# Reshaping a nanobody's contacts with a Clostridia RelE/ParE family toxin

Target, a type II toxin-antitoxin system RelE/ParE family toxin from Clostridia: MRRKIRFRRTHTYNEELLNIREFNRELAEQIEEKREYFERCLTNPPYLPSPGLNMETLEGKITRPDWLRGYPKLYSFRVNKYARVIFWWAEDGTCEYLFPFAKHYRRS

Starting nanobody, with both chains numbered sequentially: QVQLQESGGGLVQAGGSLRLSCVASGRTDNLLAMVWFRQAPGKERKFVAAIIGGATQYAESVKGRFTISRDNAKNTVHLQMNSLKPEDTAVYYCHSRDFSSGRDYWGKGTQVTVSS

Predicted starting complex, target first:
């Protein structure tokens, strides 16, 4: 069955992005710019992630909260030295963004 | 390191079918997408089809005729080519990129020749 690539931002992704924007607007903009770049890589030939995205699988790399246990495999791409976007690939061909992950976005 | 090996090419009459395979071996854990390219004599290498996760993409010239599929258990990608035309004549290459390192890998290619 042929399925075109679709992209979906989850409610959690959108909520967390708004939280980041409240404290660091530039970081929130960089997250969205990188997400759009990621989408351009996957929607234009040769349909390969750019090396600059520094994608990773998250197998064994983070402690998974319970709500993440339903996802068979999690990936991330790098926004900058502080932030990554967590996503997964659904069986129907949808790339679903779960949440941005940002170090130190809550400054003391 | 990754090695990609194509197979299944050959000579076929127009209207016929062929099934190509690409087996990936080595450190394949970071290969998200598998891509087929083709190169006709004297022409540049051109995109044919890609499989990315569960999604597929096709060049317009092959939509409806070619189907890409993946057998994750065997690290194998297939290209089913139906309703072949003489303009499909080319060397077909399997291609991927390790998404962690950014390193590109190519197979040696398999010849497909479609006679009128």
């Amino acid at each position: 069955m042929r399925r075109k690539i679709r992209f979906r931002r989850t409610h959690t992704y959108n909520e967390e992005l708004l939280n980041i924007r409240e404290f660091n607007r530039e970081l929130a903009e960089q997250i969205e710019e990188k997400r759009e770049y990621f989408e351009r890589c996957l929607t234009n030939p040769p349909y390969l992630p750019s090396p600059g995205l520094n994608m990773e699988t998250l197998e064994g790399k983070i402690t998974r909260p319970d709500w993440l246990r339903g996802y068979p495999k999690l990936y991330s791409f790098r926004v900058n030295k502080y932030a990554r976007v967590i996503f997964w690939w659904a069986e129907d061909g949808t790339c679903e963004y779960l949440f941005p992950f940002a170090k130190h976005y809550r400054r003391s | 390191q990754v090695q990609l090996q194509e197979s299944g090419g050959g000579l076929v009459q127009a209207g016929g079918s062929l099934r190509l395979s690409c087996v990936a071996s080595g450190r394949t854990d970071n290969l998200l997408a598998m891509v087929w390219f083709r190169q006709a004599p004297g022409k540049e290498r051109k995109f044919v089809a890609a499989i990315i996760g569960g999604a597929t993409q096709y060049a317009e010239s092959v939509k409806g005729r070619f189907t890409i599929s993946r057998d994750n258990a065997k690290n194998t990608v297939h290209l089913q080519m139906n309703s072949l035309k003489p303009e499909d004549t080319a060397v077909y290459y399997c291609h991927s990129r390790d998404f962690s390192s950014g390193r590109d890998y190519w197979g040696k290619g398999t010849q497909v020749t479609v006679s009128s």

The effects below are what a structure prediction model expects, not laboratory measurements, and real binding may differ.

## 1. I52H + R97G

The first mutant joins a replacement in CDR2, I52H, to one in CDR3, R97G. It comes out behind the baseline, here the starting design, in the prediction. In the baseline, the binder's I52 sits against target L42 and W89, and its backbone hydrogen-bonds to W89, while R97 lies against target L48 and P51. The model places neither new side chain with confidence. Histidine is more polar than isoleucine and glycine has no side chain at all, so lost nonpolar contact is a plausible cause, though the two effects can't be separated. The baseline stays as it was.

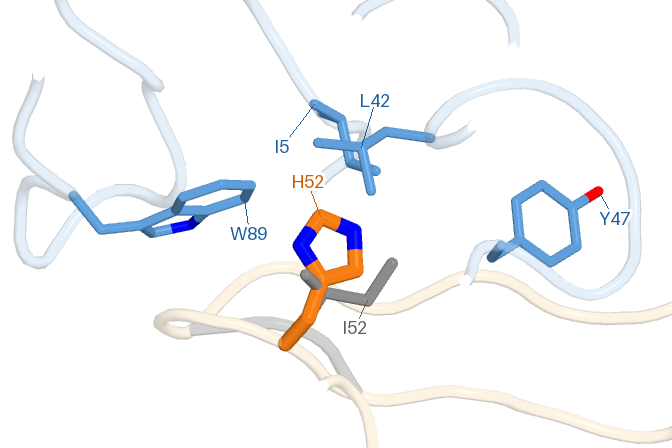
Close-up of I52H laid onto the earlier design's pose, with the old side chain in gray, the new one in orange and target residues I5, L42, Y47 and W89 in blue. Only one of the repeated predictions is pictured each time, with dashes for its possible hydrogen bonds; some don't hold up in repeat predictions, and the text doesn't count them.

## 2. Q57Y + R97Y

This mutant places tyrosine at two positions, Q57Y in CDR2 and R97Y in CDR3. Predicted binding is reduced. The binder's Q57 starts out against target Y47, and R97 against target L48 and P51. Neither tyrosine gets a reliable position in the model, so its new contacts are unknown. One possible reason is that R97Y removes a positive charge, but the pairing leaves open which replacement does the harm. The baseline is still the starting design.

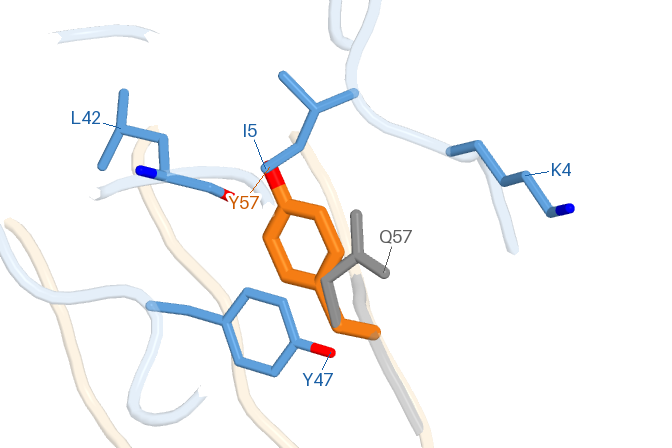
Close-up of Q57Y laid onto the earlier design's pose, with target residues K4, I5, L42 and Y47.

## 3. F99T + S100M

Two neighbors in CDR3 change together: F99T and S100M. The mutant is predicted to weaken binding. In the baseline, the binder's F99 is a major contact, lying against target M55, E56, T57 and Y75, whereas S100 only grazes M55. The model is unsure where either new side chain goes. Threonine is smaller than phenylalanine and not aromatic, so it probably can't cover the same surface, and any benefit from the larger M100 doesn't make up the difference. Neither replacement is kept.

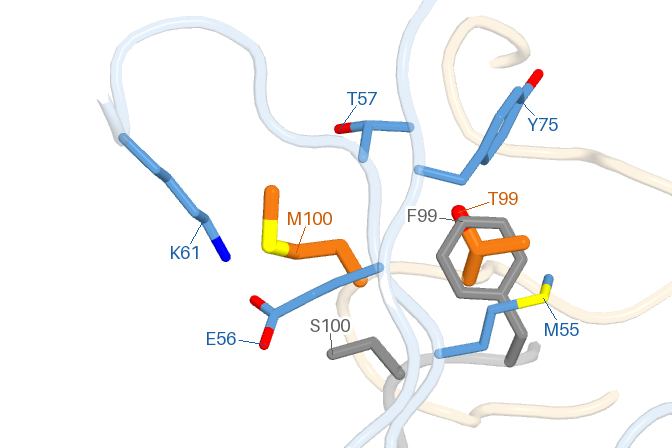
Close-up of F99T and S100M, with target residues M55, E56, T57, K61 and Y75.

## 4. G53P

A single replacement in CDR2, G53P, is predicted to boost binding by a large margin. The binder's G53 has only slight contact with target W89, while P53 lies firmly against it. Next door, I52 gives up its contacts with target L42 and W89 and meets I5 instead. The likely reason for the gain is that proline offers a nonpolar surface to the tryptophan where glycine offers almost none. G53P is carried forward, and the mutant becomes the new baseline.

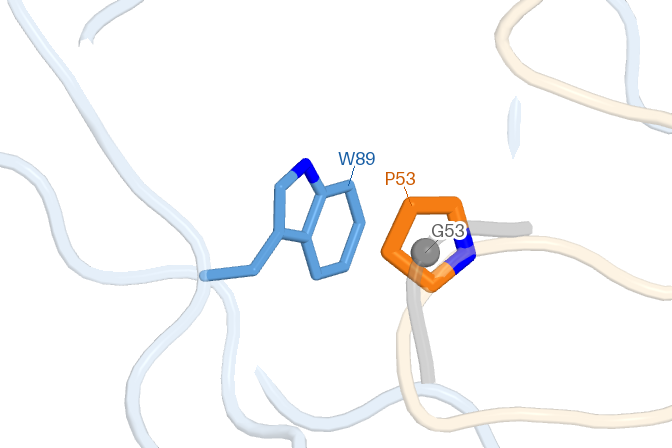
Close-up of G53P, with target residue W89.

## 5. Q57L

With P53 in place, Q57L changes one CDR2 side chain from polar to nonpolar. Predicted affinity decreases. The binder's L57 keeps the contact that Q57 had with target Y47, so the position itself loses nothing visible. The one recorded loss is nearby, where the binder's Y58 no longer touches target R2. These contacts don't clearly explain the result. The baseline keeps Q57.

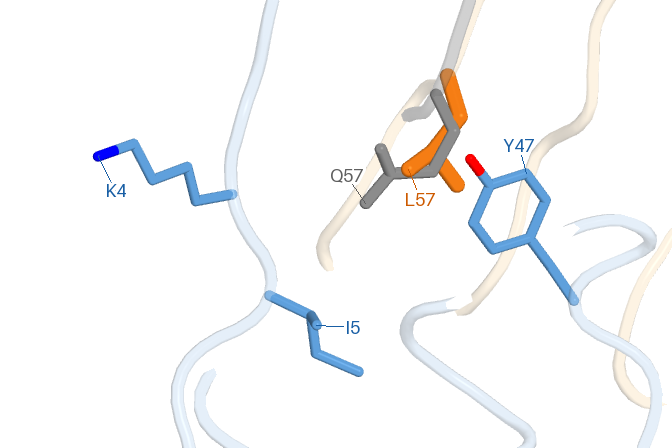
Close-up of Q57L, with target residues K4, I5 and Y47.

## 6. L32M + Y58I + F99M

This mutant spreads three replacements over three loops: L32M in CDR1, Y58I in CDR2 and F99M in CDR3. It comes out far behind in the prediction. The binder's M32 keeps L32's contacts with target P49 and W89 and adds M55. I58 has little of the contact that Y58 made with target R2. M99 still meets P49 and M55, and its backbone now hydrogen-bonds to the backbone of M55, but it loses E56, T57 and Y75. Elsewhere, F47 gains target P46 and H95 loses L48. Swapping an aromatic ring for a flexible chain at position 99 may be costly, but the three effects remain tangled. None is adopted.

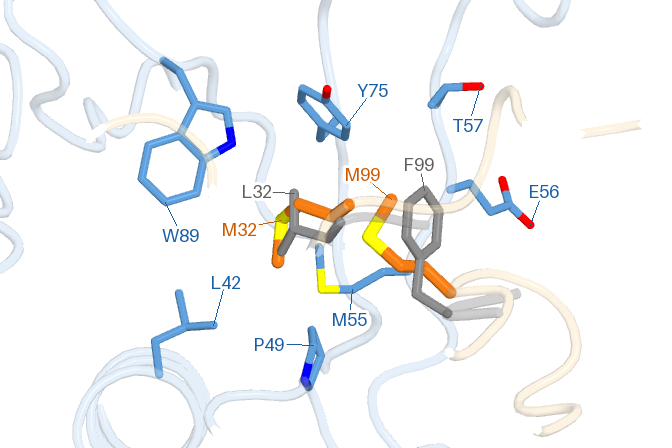
Close-up of L32M and F99M, with target residues L42, P49, M55, E56, T57, Y75 and W89.

## 7. V35A

V35A trims one nonpolar side chain in CDR1, and the predicted loss of binding is large. In the baseline, the binder's V35 rests against target L48. The model gives A35 no dependable position. Because this replacement stands alone, the result can be assigned to it: alanine is smaller than valine and probably leaves L48 less well covered. V35 stays.

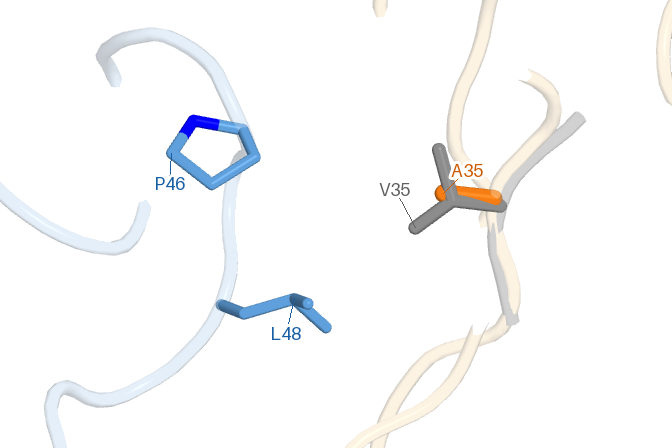
Close-up of V35A, with target residues P46 and L48.

## 8. A55V + Q57Y

Two CDR2 replacements, A55V and Q57Y, are made together, and predicted affinity increases. The binder's A55 touches only target I5, while V55 reaches R2, K4, I5 and G93. Y57 keeps the contact with target Y47, and its side chain adds a hydrogen bond to the backbone of L42. Around them, I52 regains W89, P53 forms a backbone hydrogen bond to W89, and the backbones of G54 and target R2 pair. Y58 again loses R2, so that loss alone doesn't doom a design. Larger side chains at both positions plausibly explain the wider contact, though their shares are unknown. Both join the baseline.

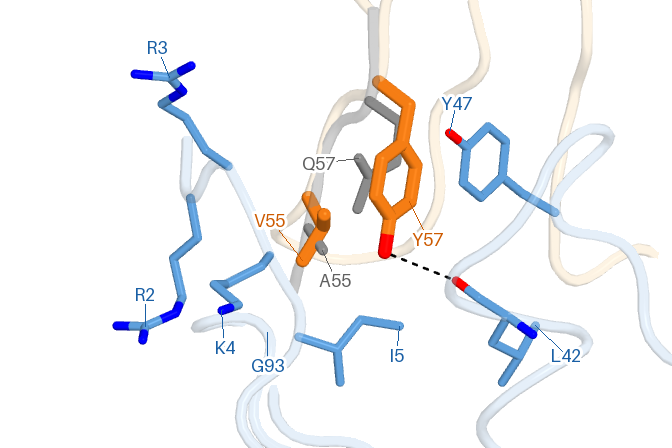
Close-up of A55V and Q57Y, with target residues R2, R3, K4, I5, L42, Y47 and G93.

## 9. A50S + I51V + I52L

Three consecutive CDR2 residues change: A50S, I51V and I52L. The mutant comes out ahead in the prediction. Its contacts look no richer, however. The binder's S50 makes only light contact with target P46 and Y47, where A50 had sat against Y47. V51 has little of I51's contact with M1, and L52 keeps W89 but gives up I5. Elsewhere, F47 gains P46 and F99 loses P49. The contacts leave this gain unexplained, and no single replacement can take credit. All three are carried forward.

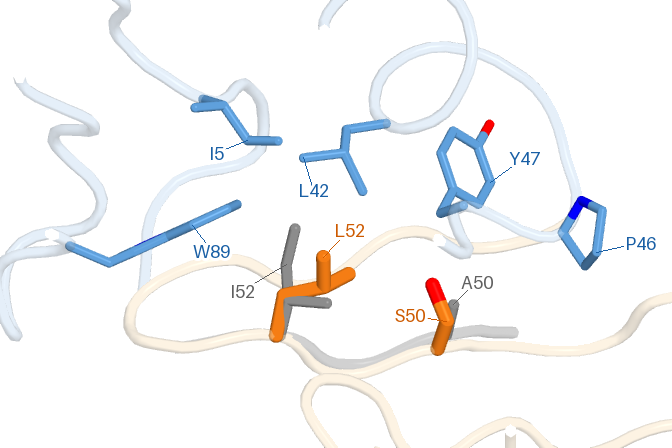
Close-up of A50S and I52L, with target residues I5, L42, P46, Y47 and W89.

## 10. F99H

F99H tests a different ring in CDR3, and predicted binding is sharply reduced. In the baseline, the binder's F99 touches target M55, E56, T57 and Y75, and its backbone pairs with that of M55. H99 keeps M55 and Y75 and forms a side-chain hydrogen bond to T57, but loses E56 and the backbone pairing. Histidine is aromatic but more polar than phenylalanine, so it probably suits this largely nonpolar contact less well. F99 is retained.

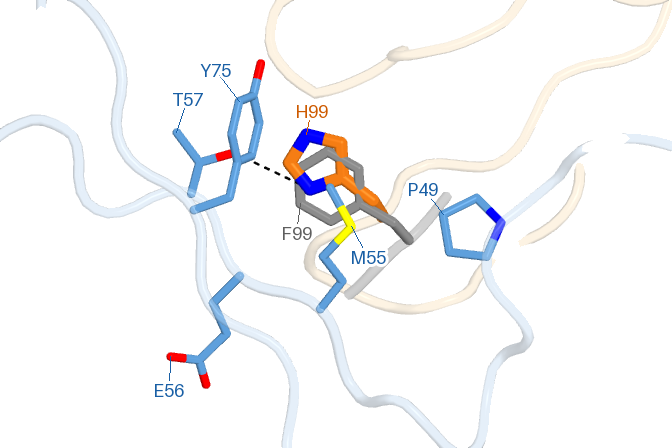
Close-up of F99H, with target residues P49, M55, E56, T57 and Y75.

## 11. R97F

R97F exchanges a charged CDR3 side chain for a nonpolar ring. It is predicted to diminish binding greatly. The binder's R97 lies against target L48 and P51, and its side chain hydrogen-bonds to the backbone of P49. F97 has no trustworthy position in the model. Phenylalanine's side chain can't form that hydrogen bond, which is a likely part of the loss. The baseline keeps R97.

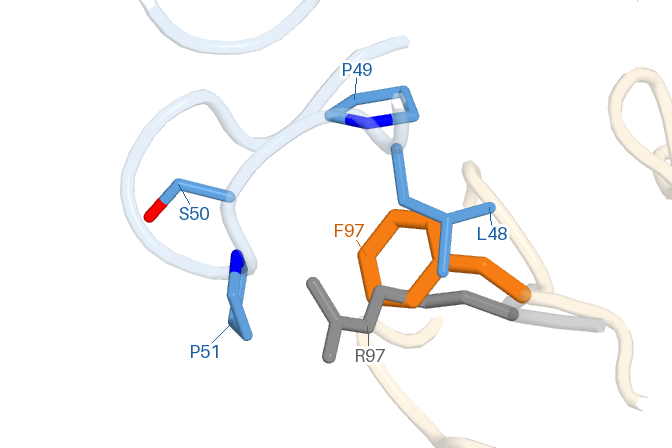
Close-up of R97F laid onto the earlier design's pose, with target residues L48, P49, S50 and P51.

## 12. V55A + Y57E

This mutant returns position 55 to alanine with V55A and puts an acid nearby with Y57E, both in CDR2. Predicted affinity decreases. The binder's A55 keeps target I5 but loses R2, K4 and G93. E57 still meets Y47 and gains a salt bridge with K4, but the hydrogen bond to L42's backbone is gone. S50 gains Y47, and T56 pairs with the backbone of R3 while losing M1. L52 loses W89, and G54 loses its pairing with R2. The smaller alanine probably accounts for some lost contact, and the new salt bridge doesn't compensate. The baseline keeps V55 and Y57.

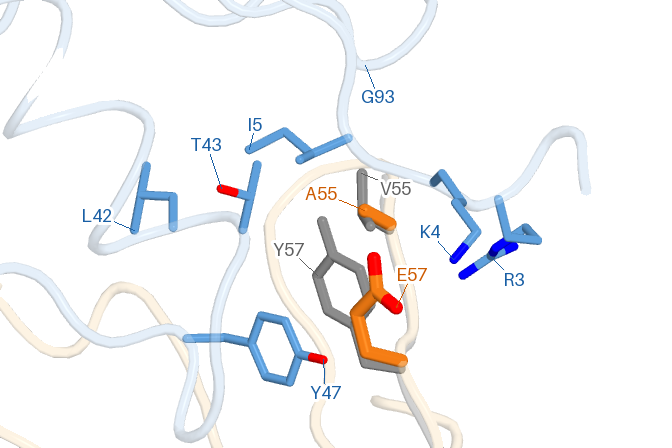
Close-up of V55A and Y57E, with target residues R3, K4, I5, L42, T43, Y47 and G93.

## 13. F99P

F99P puts a compact, rigid residue in CDR3, and the mutant falls far behind in the prediction. Of the baseline contacts that F99 makes with target M55, E56, T57 and Y75, the binder's P99 keeps only M55, and the backbone pairing with M55 disappears. Proline is smaller than phenylalanine and not aromatic, which fits the shrunken contact. F99 stays in the baseline.

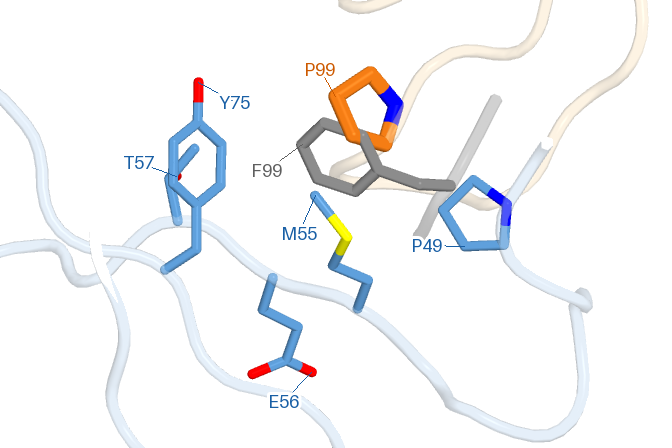
Close-up of F99P, with target residues P49, M55, E56, T57 and Y75.

## 14. L52H + Y57H + S100Y

Two CDR2 histidines, L52H and Y57H, are combined with S100Y in CDR3. Predicted binding is much reduced, even though several contacts are added. The binder's H52 keeps target W89, adds Y47 and hydrogen-bonds to Y47's backbone. Y100 reaches E56 and pairs with M55's backbone, and D29's backbone hydrogen-bonds to K73. On the other side, H57 meets I5 and Y47 but loses Y57's hydrogen bond to the backbone of L42, and L32 loses P49. The polar histidine at 52 may suit W89 less well than leucine, but the contacts don't settle it. None of the three is kept.

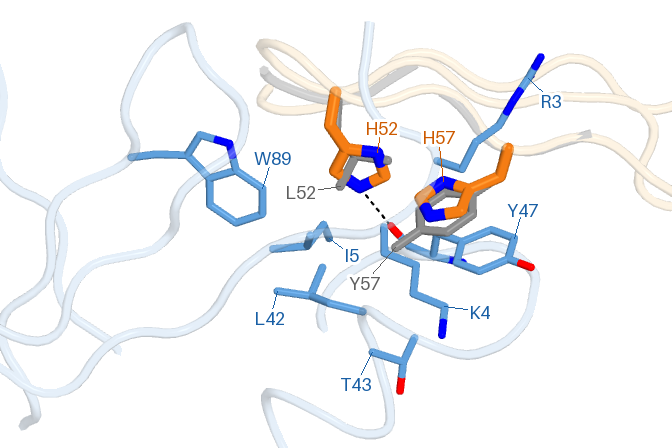
Close-up of L52H and Y57H, with target residues R3, K4, I5, L42, T43, Y47 and W89.

## 15. P53G + V55A + Y57Q

Three CDR2 positions go back to their starting residues: P53G, V55A and Y57Q. The mutant is predicted to weaken binding by a large margin. The binder's G53 barely meets target W89 and loses its backbone hydrogen bond there. A55 keeps only I5, and Q57 keeps Y47 but not the bond to L42's backbone. G54 and T56 lose their backbone pairings with R2, and T56 also loses M1. New contacts from L32 to M55 and from L52 to L42 don't offset this. Smaller side chains at 53 and 55 probably give up useful surface. The baseline is unchanged.

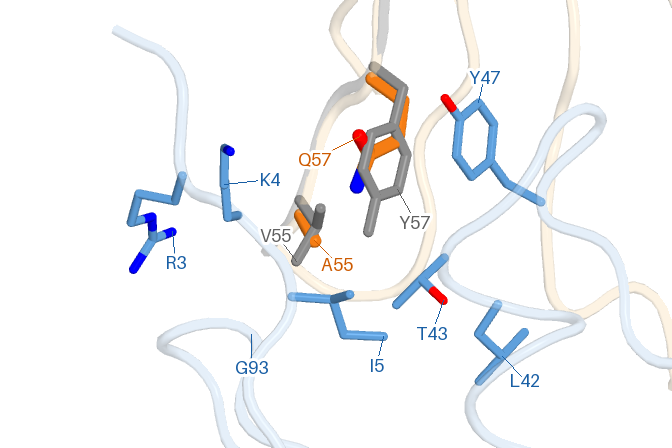
Close-up of V55A and Y57Q, with target residues R3, K4, I5, L42, T43, Y47 and G93.

## 16. V55L + T56S + F99Y

This mutant makes three conservative replacements: V55L and T56S in CDR2, and F99Y in CDR3. It comes out behind in the prediction. The binder's L55 exchanges target R2 for R3 and keeps K4, I5 and G93. S56 has no lasting contact, where T56 touched M1 and paired with R2's backbone. Y99 keeps M55, E56 and Y75, and its backbone pairs with T57 instead of M55. D29 and N30 gain hydrogen bonds to K73, and G54 pairs with E91 instead of R2, while L32 loses P49 and F37 loses P46. Serine is smaller than threonine, which may explain the lost M1 contact, but the overall loss can't be pinned on one replacement. The baseline stands.

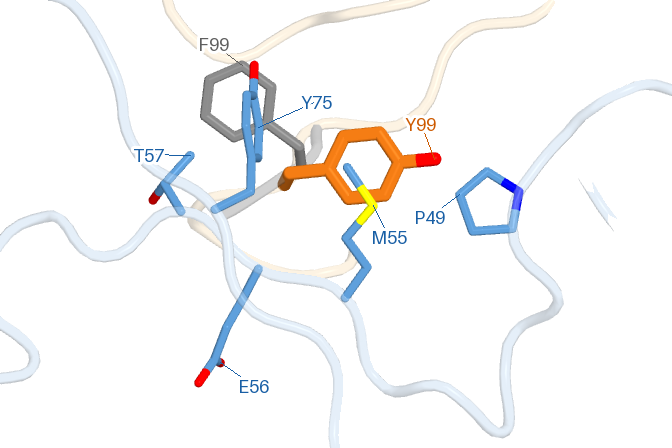
Close-up of F99Y, with the old binder laid onto the new pose and target residues P49, M55, E56, T57 and Y75.

## The best design

The overall best is the mutant from trial 9, which carries A50S, I51V, I52L, G53P, A55V and Q57Y. Its predicted binding is far better than that of the starting design.

Final nanobody: QVQLQESGGGLVQAGGSLRLSCVASGRTDNLLAMVWFRQAPGKERKFVASVLPGVTYYAESVKGRFTISRDNAKNTVHLQMNSLKPEDTAVYYCHSRDFSSGRDYWGKGTQVTVSS

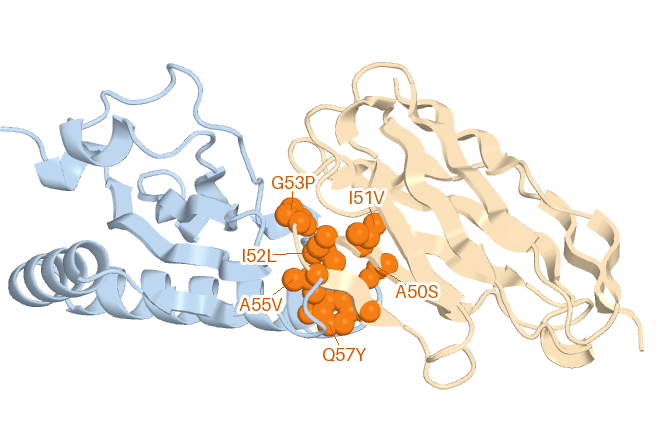
The whole final complex, with the target in pale blue, the binder in pale orange and the side chains that differ from the start as orange spheres.

## What this target wants from a binder

The predictions favor a largely nonpolar binder surface with a few well-placed polar contacts. In CDR3, position 99 calls for phenylalanine against target M55, E56, T57 and Y75. Histidine and proline fare far worse there on their own, and threonine, methionine and tyrosine appear only in mutants that lose. Position 97 favors arginine, near target L48, P49 and P51: phenylalanine alone is far worse, and glycine and tyrosine fall behind in combinations.

In CDR1, valine at 35 suits target L48, and trimming it to alanine is costly. In CDR2, proline at 53 gives target W89 a nonpolar partner and is the clearest single gain. Valine at 55 and tyrosine at 57 do well together, reaching target R2, K4, I5 and G93 and the backbone of L42, but their separate worth is unproven. Tyrosine at 57 also appears in a losing pair with R97Y, so its setting may matter. Leucine at 52 belongs to a successful trio, while histidine there appears only in losing combinations.

What the predictions advise against is shrinking the nonpolar contacts at 35, 53 and 99, or giving up the arginine at 97. They also warn against counting contacts: a new salt bridge or hydrogen bond doesn't rescue a mutant that is weakened elsewhere.